# Shaping a nanobody against a DUF1828 protein

The target was a DUF1828 domain-containing protein from *Lentilactobacillus kisonensis*.

Target sequence: MINPLNNVFNKLKVNSVKSTYHFEMPDNAKIIIVTPFVDPFGDGITLSMIEKEGAFTVSDDGYTLWNLRTRIINGDNEAKYNRLLAAIGNHNQVNLTSHIGLSKSGGEDEIPQLINTVTQTIIEINTMAYWLNSQ

Starting nanobody: DVQLQESGGGSVQAGGSLTLSCTASGLIRYIRRTGWYRQAPGKERELIATIGRGGRTDYKDSVQGRFIITRDNTGDNTKSTVTLQMNRLKPEDTAVYYCNTRVAGYYEGTWGQGTRVTVSS

A model of the two together, with the target as the first chain:
């Protein structure tokens, strides 16, 4: 009897990430990365990547902070949410950089890790912010 | 990049309806979220309705049940239109209404020029 896990294992080894991620290059300056993930606000998580002098930077183009400031963050609670962003960003080694957003940079060999880490940070920040706001 | 064209503003009596339109052109396949904001005289601009890439909508409590945001991506992949159907209008809905779009790959959002809505008693 054929082991169905063996068949699935062979399929997973080939291109499982490629089948759920989409990559587009709308111009020569950036790659758009459409992840398979959705945040608690119902938005698909999309990243961009730029290259400068051999360093690659993956970011959310400032969307996460903009969205939270639109929905949740105000003058009364800003300090609390800034601490949340800093704590999660520091833990994941993801920066919040002016005019870039939540971002991480590295070499070409690190690009899959950059994508995964920035995506994870976006999910963690949005989930915690969504939960805290619902209390 | 993305360019926005707003239309549909005007004057109406309380209880009436208006439909605002925001037509985006350019890199529309990368739009993440489109929202309607309004600014009443002497007040700060406020977000009142949004629609995301997947179609999920959110409304400010003051317009929930009266305003309906929809997106039409049919046919022409070069344009995307978001509409705001405003029903049972009240004098306090008087404001300049602005469309805003957030686009993947761009840090800055794009704003329309605004369209005036006046609701008389």
């Amino acid at each position: 009897m054929i082991n169905p896990l063996n068949n699935v294992f062979n399929k997973l080894k080939v291109n499982s990430v490629k089948s759920t991620y989409h990559f587009e290059m709308p111009d020569n300056a950036k790659i758009i990365i459409v992840t398979p993930f959705v945040d608690p606000f119902g938005d698909g998580i999309t990243l961009s990547m730029i290259e400068k002098e051999g360093a690659f930077t993956v970011s959310d183009d400032g969307y996460t902070l903009w969205n939270l400031r639109t929905r949740i963050i105000n003058g009364d609670n800003e300090a609390k949410y800034n601490r949340l962003l800093a704590a999660i960003g520091n833990h994941n080694q993801v920066n919040l950089t002016s005019h870039i957003g939540l971002s991480k940079s590295g070499g070409e060999d690190e690009i899959p890790q950059l994508i995964n880490t920035v995506t994870q940070t976006i999910i963690e920040i949005n989930t915690m912010a969504y939960w805290l706001n619902s209390q | 990049d993305v360019q926005l064209q707003e239309s549909g503003g005007g004057s109406v009596q309380a209880g009436g309806s208006l439909t605002l339109s925001c037509t985006a052109s350019g890199l529309i396949r990368y739009i993440r979220r489109t929202g309607w904001y309004r600014q009443a005289p002497g007040k700060e601009r406020e977000l009142i309705a949004t629609i995301g890439r997947g179609g999920r909508t959110d409304y400010k409590d003051s317009v929930q049940g009266r305003f309906i945001i929809t997106r039409d991506n049919t046919g022409d992949n070069t344009k995307s239109t978001v509409t705001l159907q405003m029903n049972r209008l009240k004098p306090e809905d008087t404001a300049v209404y602005y469309c805003n779009t957030r686009v993947a790959g761009y840090y800055e959002g794009t704003w329309g020029q605004g369209t005036r809505v006046t609701v008389s008693s």

The target site combined a helical face (Tyr63, Trp66, Asn67, Thr70, Arg71), a loop spanning Val38 to Gly44, and the acidic Glu24 and Asp61. Numbering is sequential along each chain, not by antibody convention. All structures and binding changes were computed, not measured. Each candidate added swaps to the best design so far, called the reference.

## Candidate 1

Benchmarked against the starting reference, Arg32Ile + Thr50Gln + Arg56Trp ranked far lower for predicted binding. In CDR1, Arg32 had formed a salt bridge with target Asp61 and hydrogen bonds to the target backbone, neither possible for an isoleucine side chain. The two CDR2 positions had made little contact. The candidate could not be placed reliably, leaving the cause uncertain.

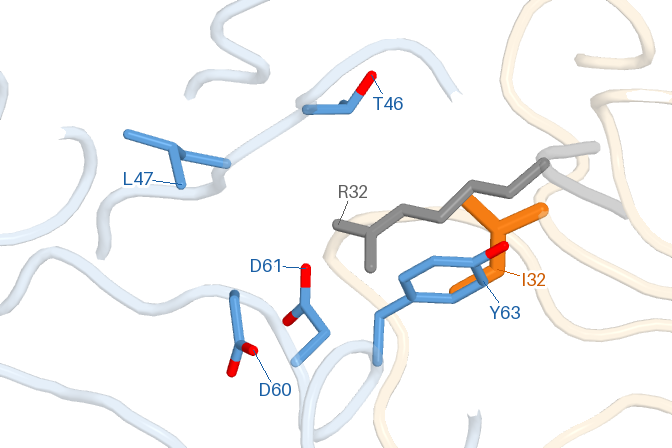
Arg32Ile, with the old side chain gray, the new orange, and target residues including Thr46, Asp61 and Tyr63 blue. Here and below, any dashes link polar atoms that lie close in one sampled model; a bond that most other predictions lack is treated as absent in the text.

## Candidate 2

The Gly52Ser + Gly109Asp variant was predicted to bind more strongly and became the reference. Neither glycine had held a steady contact. Now Ser52 in CDR2 hydrogen-bonded to the backbone of target Gly42, and Asp109 in CDR3 to target Trp66. Binder Arg33 lost its salt bridge to target Asp43 but gained hydrogen bonds to Asn67 and Thr70. Either small polar addition could have helped.

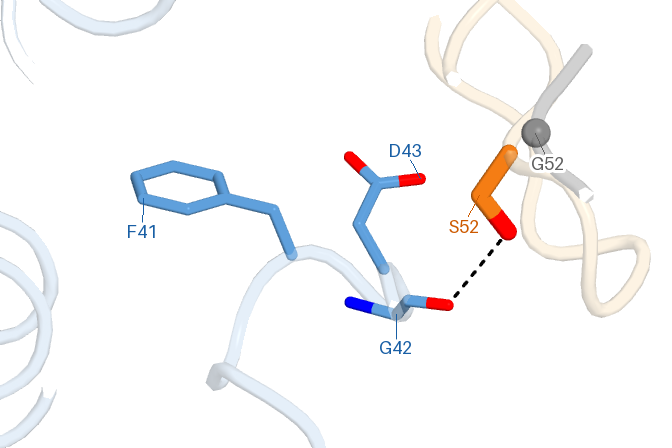
Gly52Ser beside target Phe41, Gly42 and Asp43.

## Candidate 3

Following Tyr30Ile + Arg102Leu, the complex showed severely impaired predicted binding. Tyr30 in CDR1 had hydrogen-bonded to target Glu24, and Arg102 in CDR3 to the backbone of target Asp61; both also packed against the target. Hydrocarbon side chains cannot make those bonds, a plausible explanation that no dependable structure was available to support.

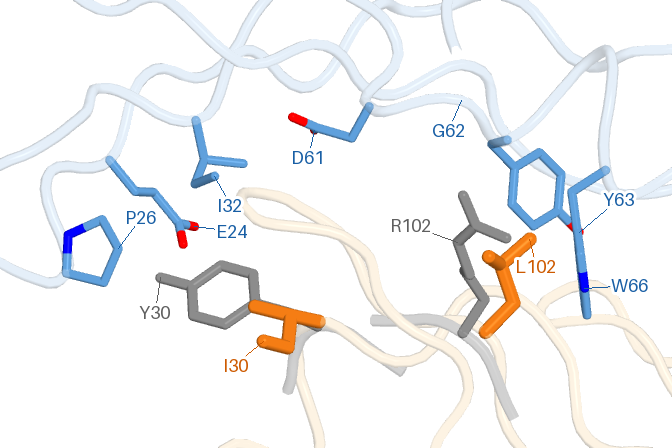
Tyr30Ile + Arg102Leu overlaid on the earlier pose, near target Glu24, Asp61, Tyr63 and Trp66.

## Candidate 4

With Arg32Leu + Asn100Asp, the binder was expected to hold the target less avidly. Binder Leu32 touched target Asp61 but lacked arginine's hydrogen bond to the Gly44 backbone. Position 100 in CDR3 offered little contact either way. The binder shifted, and its Arg33 lost the bonds to target Asn67 and Thr70.

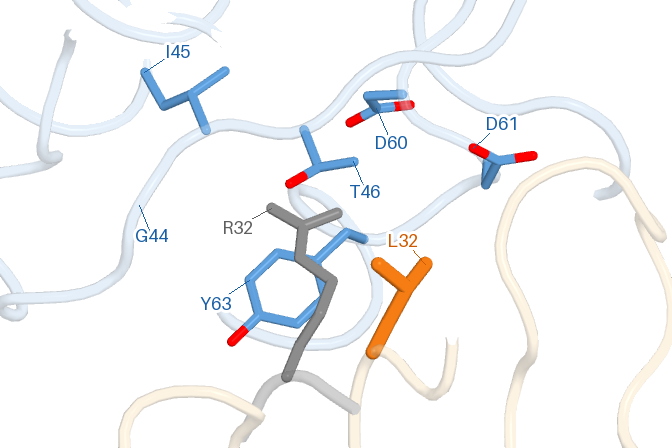
Arg32Leu near target Gly44, Asp61 and Tyr63.

## Candidate 5

For Arg29Ser + Arg33Lys + Tyr107Arg versus the reference, the prediction was far worse. In CDR1, Ser29 gave up the salt bridge to target Glu24, while Lys33 bonded to target Asn67 but no longer Thr70. Arg107 in CDR3 added contact with target Asp61, so the CDR1 losses seemed the likelier cause.

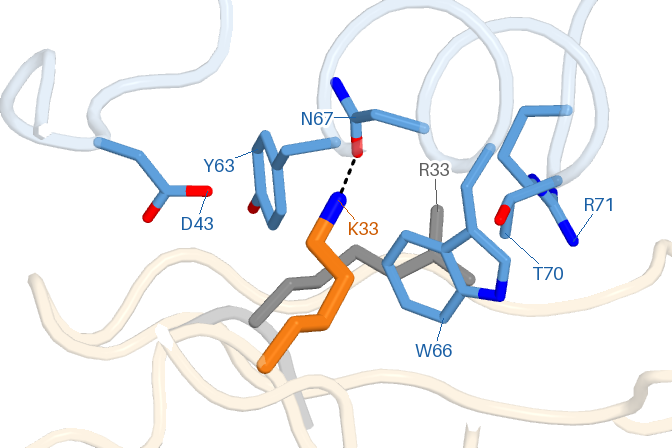
Arg33Lys against target Trp66, Asn67 and Thr70.

## Candidate 6

With Tyr107Trp + Asp109Glu, computed binding held about steady, and the reference stayed. Binder Trp107 touched target His99 as well as Ile100, and binder Glu109 preserved the hydrogen bond to target Trp66. Both swaps conserved the existing chemistry, which may explain the even result.

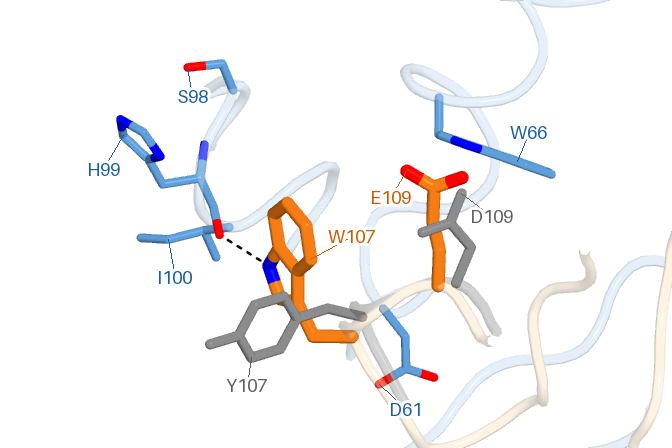
Tyr107Trp + Asp109Glu with target Trp66, His99 and Ile100.

## Candidate 7

Compared with the reference, Thr50Glu + Asp109Val ranked far lower for modelled binding. Binder Glu50 turned a hydrogen bond with target Arg71 into a salt bridge, while binder Val109 still touched target Trp66 but could not hydrogen-bond. That loss may have mattered, as may adding a second acid where binder Asp58 already paired with target Arg71.

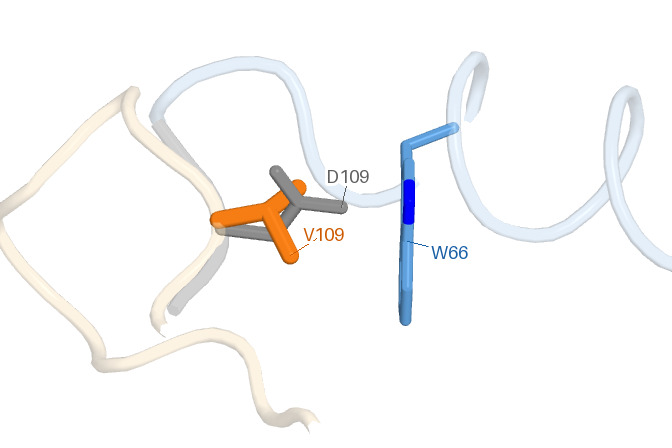
Asp109Val beside target Trp66.

## Candidate 8

The Arg32Val + Asp58Gln variant was predicted to bind much less strongly. Binder Val32 kept contact with target Tyr63 but dropped the bond to Gly44. In CDR2, neutral Gln58 lay against target Arg71 without a salt bridge. Losing these polar anchors perhaps caused the accompanying shift in pose.

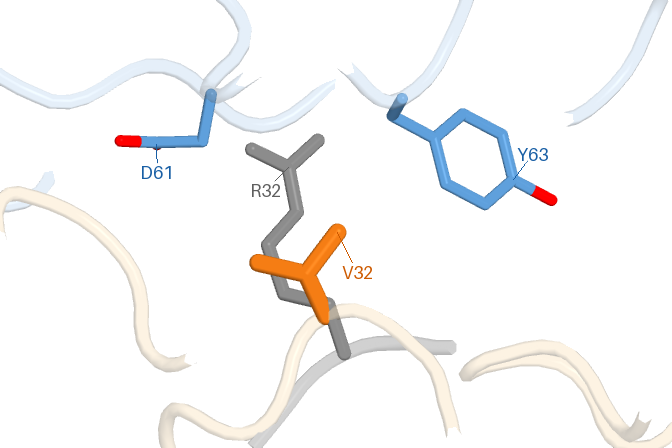
Arg32Val near target Asp61 and Tyr63, with the old binder overlaid on the new pose.

## Candidate 9

Following Arg32Ile + Ser52Gly, modelled binding was heavily impaired. The swaps removed hydrogen bonds to the target backbone at Gly44 and Gly42, respectively. The binder moved, and its Arg33 again let go of target Asn67 and Thr70, suggesting that the loop and helix contacts supported each other.

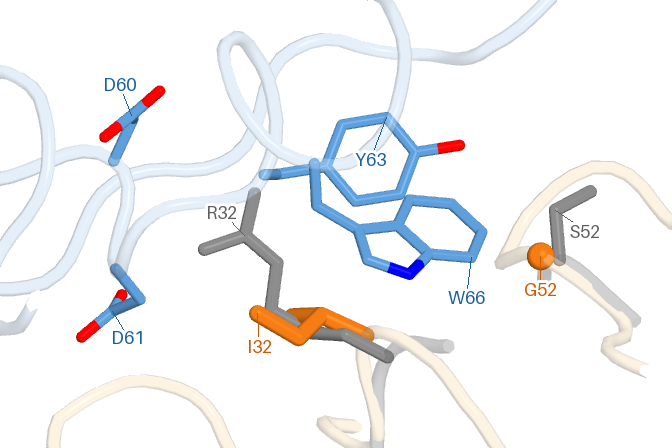
Arg32Ile + Ser52Gly near target Asp61, Tyr63 and Trp66, with the old binder superposed on the new pose.

## Candidate 10

With Arg33Lys + Thr50Trp + Gly105Lys, the binder was expected to bind far less avidly. Binder Arg33 and Thr50 had hydrogen-bonded to the target helix, and the backbone of CDR3's Gly105 to target Lys30 and Asp61. Enlarging two small residues might have caused crowding, but no trustworthy pose emerged to show it.

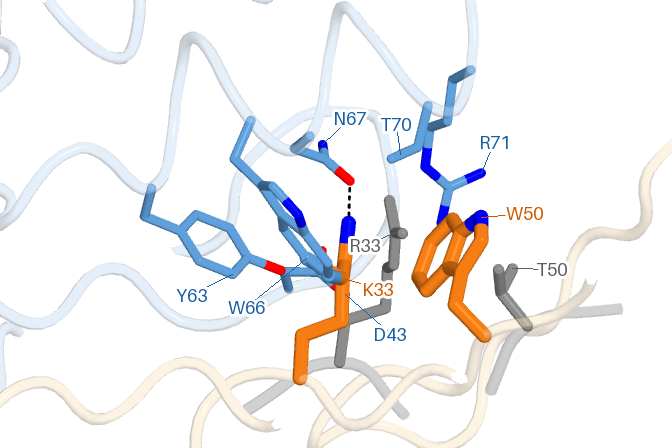
Arg33Lys + Thr50Trp with target Trp66, Asn67, Thr70 and Arg71.

## Candidate 11

For Arg33Tyr + Asp58Phe versus the reference, predicted binding came out worse. Both rings rested on the target helix, but the hydrogen bonds to its Asn67 and Thr70 and the salt bridge to its Arg71 disappeared as the pose changed. Aromatic packing apparently could not replace them.

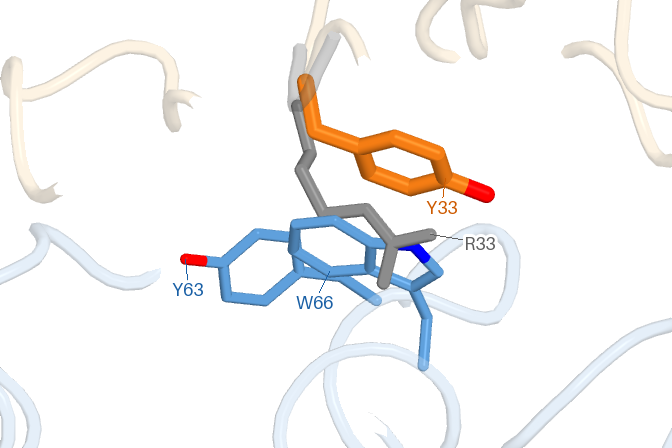
Arg33Tyr against target Tyr63 and Trp66, with the old binder aligned to the new pose.

## Candidate 12

With Arg53Ser + Tyr107Arg, computed binding improved, giving a new reference. Arg53 in CDR2 had only grazed target Asp43; serine bonded to it through its own backbone and also to the backbone of target Gly44. Neighboring binder Gly54 gained a backbone bond to target Gly42, suggesting that the smaller residue let the loops meet. Binder Arg107 formed a salt bridge with target Asp61, absent in candidate 5. The two contributions could not be separated.

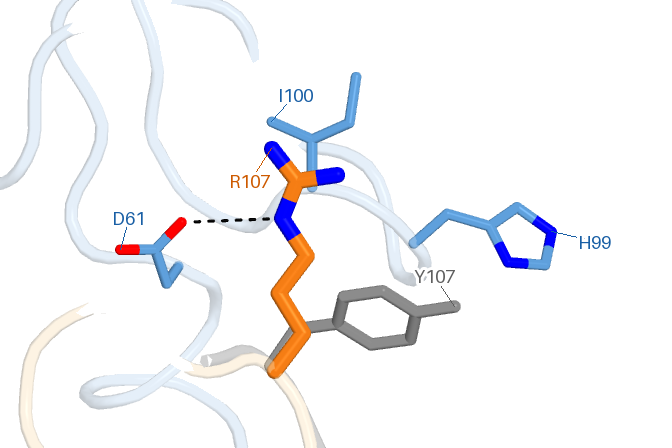
Tyr107Arg with target Asp61, His99 and Ile100.

## Candidate 13

Benchmarked against the reference, Arg32Leu + Gly54His + Arg56Lys ranked about equally for predicted binding and was not kept. In CDR2, His54 added contact with target Val38, and Lys56 retained hydrogen bonds to target Pro40 and Tyr130. Binder Leu32 lost the bond to target Thr46's backbone, so gains and losses may have cancelled.

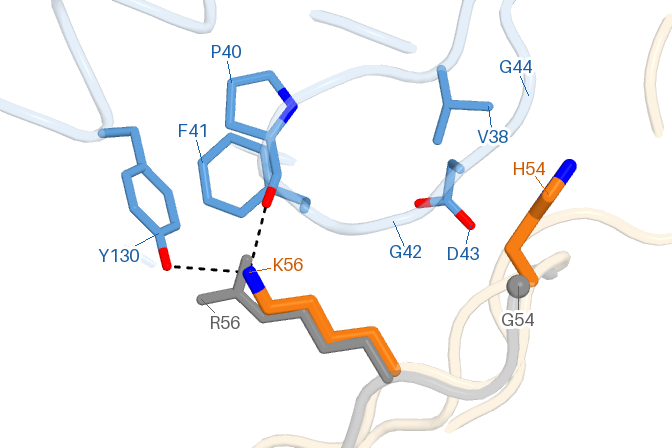
Gly54His + Arg56Lys near target Val38, Pro40, Gly42 and Tyr130.

## Candidate 14

The Arg33Tyr + Ser53Ile variant was predicted to bind far less strongly. Binder Tyr33 forfeited the hydrogen bonds to the target helix, and binder Ile53 those to target Asp43 and Gly44. Both still touched the target in an altered pose, but contact alone seemed insufficient.

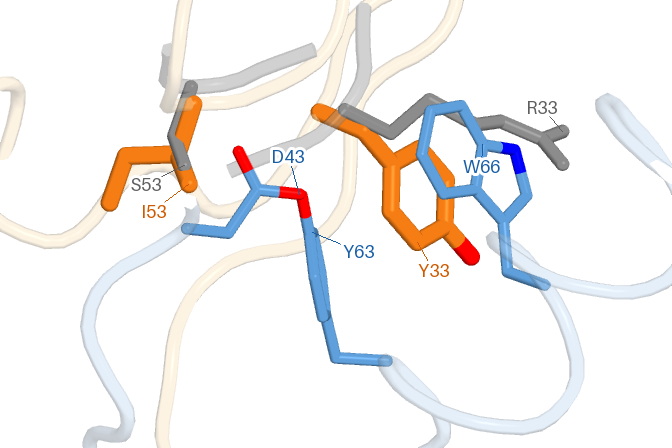
Arg33Tyr + Ser53Ile near target Asp43, Tyr63 and Trp66, with the old binder overlaid on the new pose.

## Candidate 15

Following Ser52His + Arg102Ala, the complex showed greatly impaired computed binding. The binder moved, and its His52 bonded to target Tyr63 instead of Gly42, perhaps being too bulky for serine's place. Binder Ala102 kept none of arginine's contacts with target Asp61, Tyr63 and Trp66.

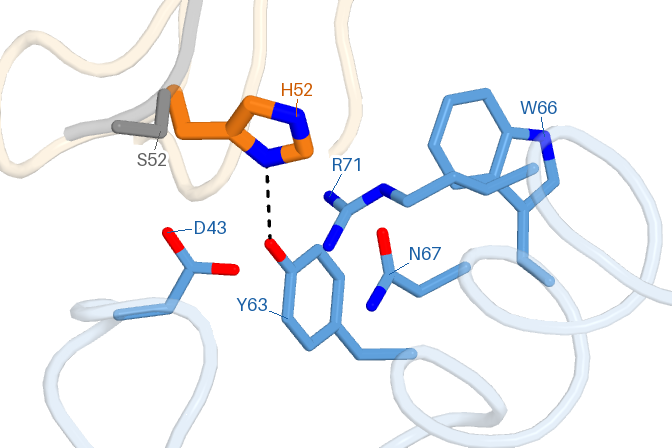
Ser52His near target Asp43, Tyr63 and Trp66, with the old binder superposed on the new pose.

## Candidate 16

With Gly54His + Arg56Lys + Tyr106Ser, the binder was expected to bind more avidly and became the reference. Binder His54 again met target Val38, while binder Lys56 lay along target Phe41 and Gly42 with its hydrogen bonds intact. Position 106 in CDR3 only brushed target Asp61, before and after. Retaining binder Arg32 may explain the advantage over candidate 13, although Tyr106Ser could also have contributed.

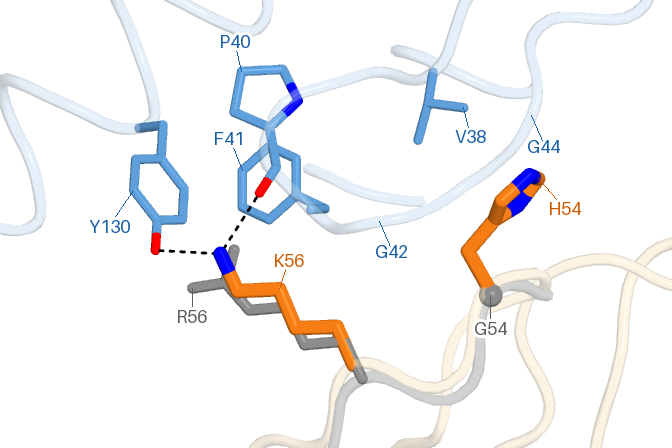
Gly54His + Arg56Lys beside target Val38, Pro40, Phe41, Gly42 and Tyr130.

## What this target wants

Candidate 16 was the overall best, with a confidently modelled interface and far better predicted binding than the start. It carried Gly52Ser + Arg53Ser + Gly54His + Arg56Lys + Tyr106Ser + Tyr107Arg + Gly109Asp.

Final sequence: DVQLQESGGGSVQAGGSLTLSCTASGLIRYIRRTGWYRQAPGKERELIATISSHGKTDYKDSVQGRFIITRDNTGDNTKSTVTLQMNRLKPEDTAVYYCNTRVAGSREDTWGQGTRVTVSS

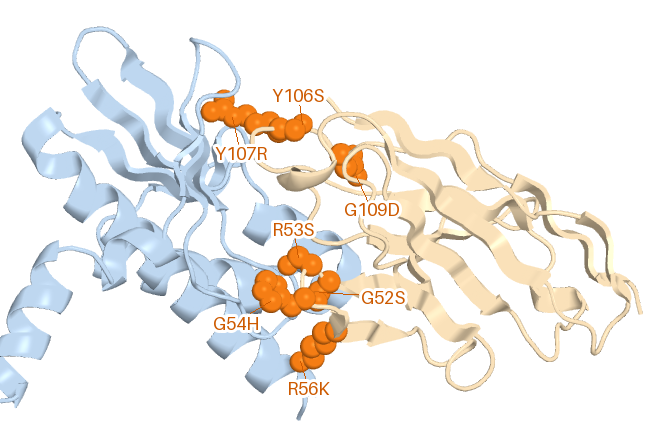
The final complex, with the target pale blue, the binder pale orange and changed side chains as orange spheres.

The predictions favored a largely polar interface, although swaps always came in groups, so individual preferences remained inferences. Against the target's Val38–Gly44 loop, they favored small hydrogen-bonding serines at binder positions 52 and 53, with His54 and Lys56 adding packing. The target helix suited binder Arg33 and Arg102, which both packed and hydrogen-bonded, along with Thr50 and Asp58 facing target Arg71 and an acid at 109 facing target Trp66. Binder Arg29 and Tyr30 engaged target Glu24, and binder Arg107 paired with target Asp61. Arginine was the safest choice at binder position 32, though leucine was tolerated in one combination.

The predictions generally disfavored trading these polar anchors for hydrophobic side chains, or placing bulky residues at binder positions 50, 52 and 53.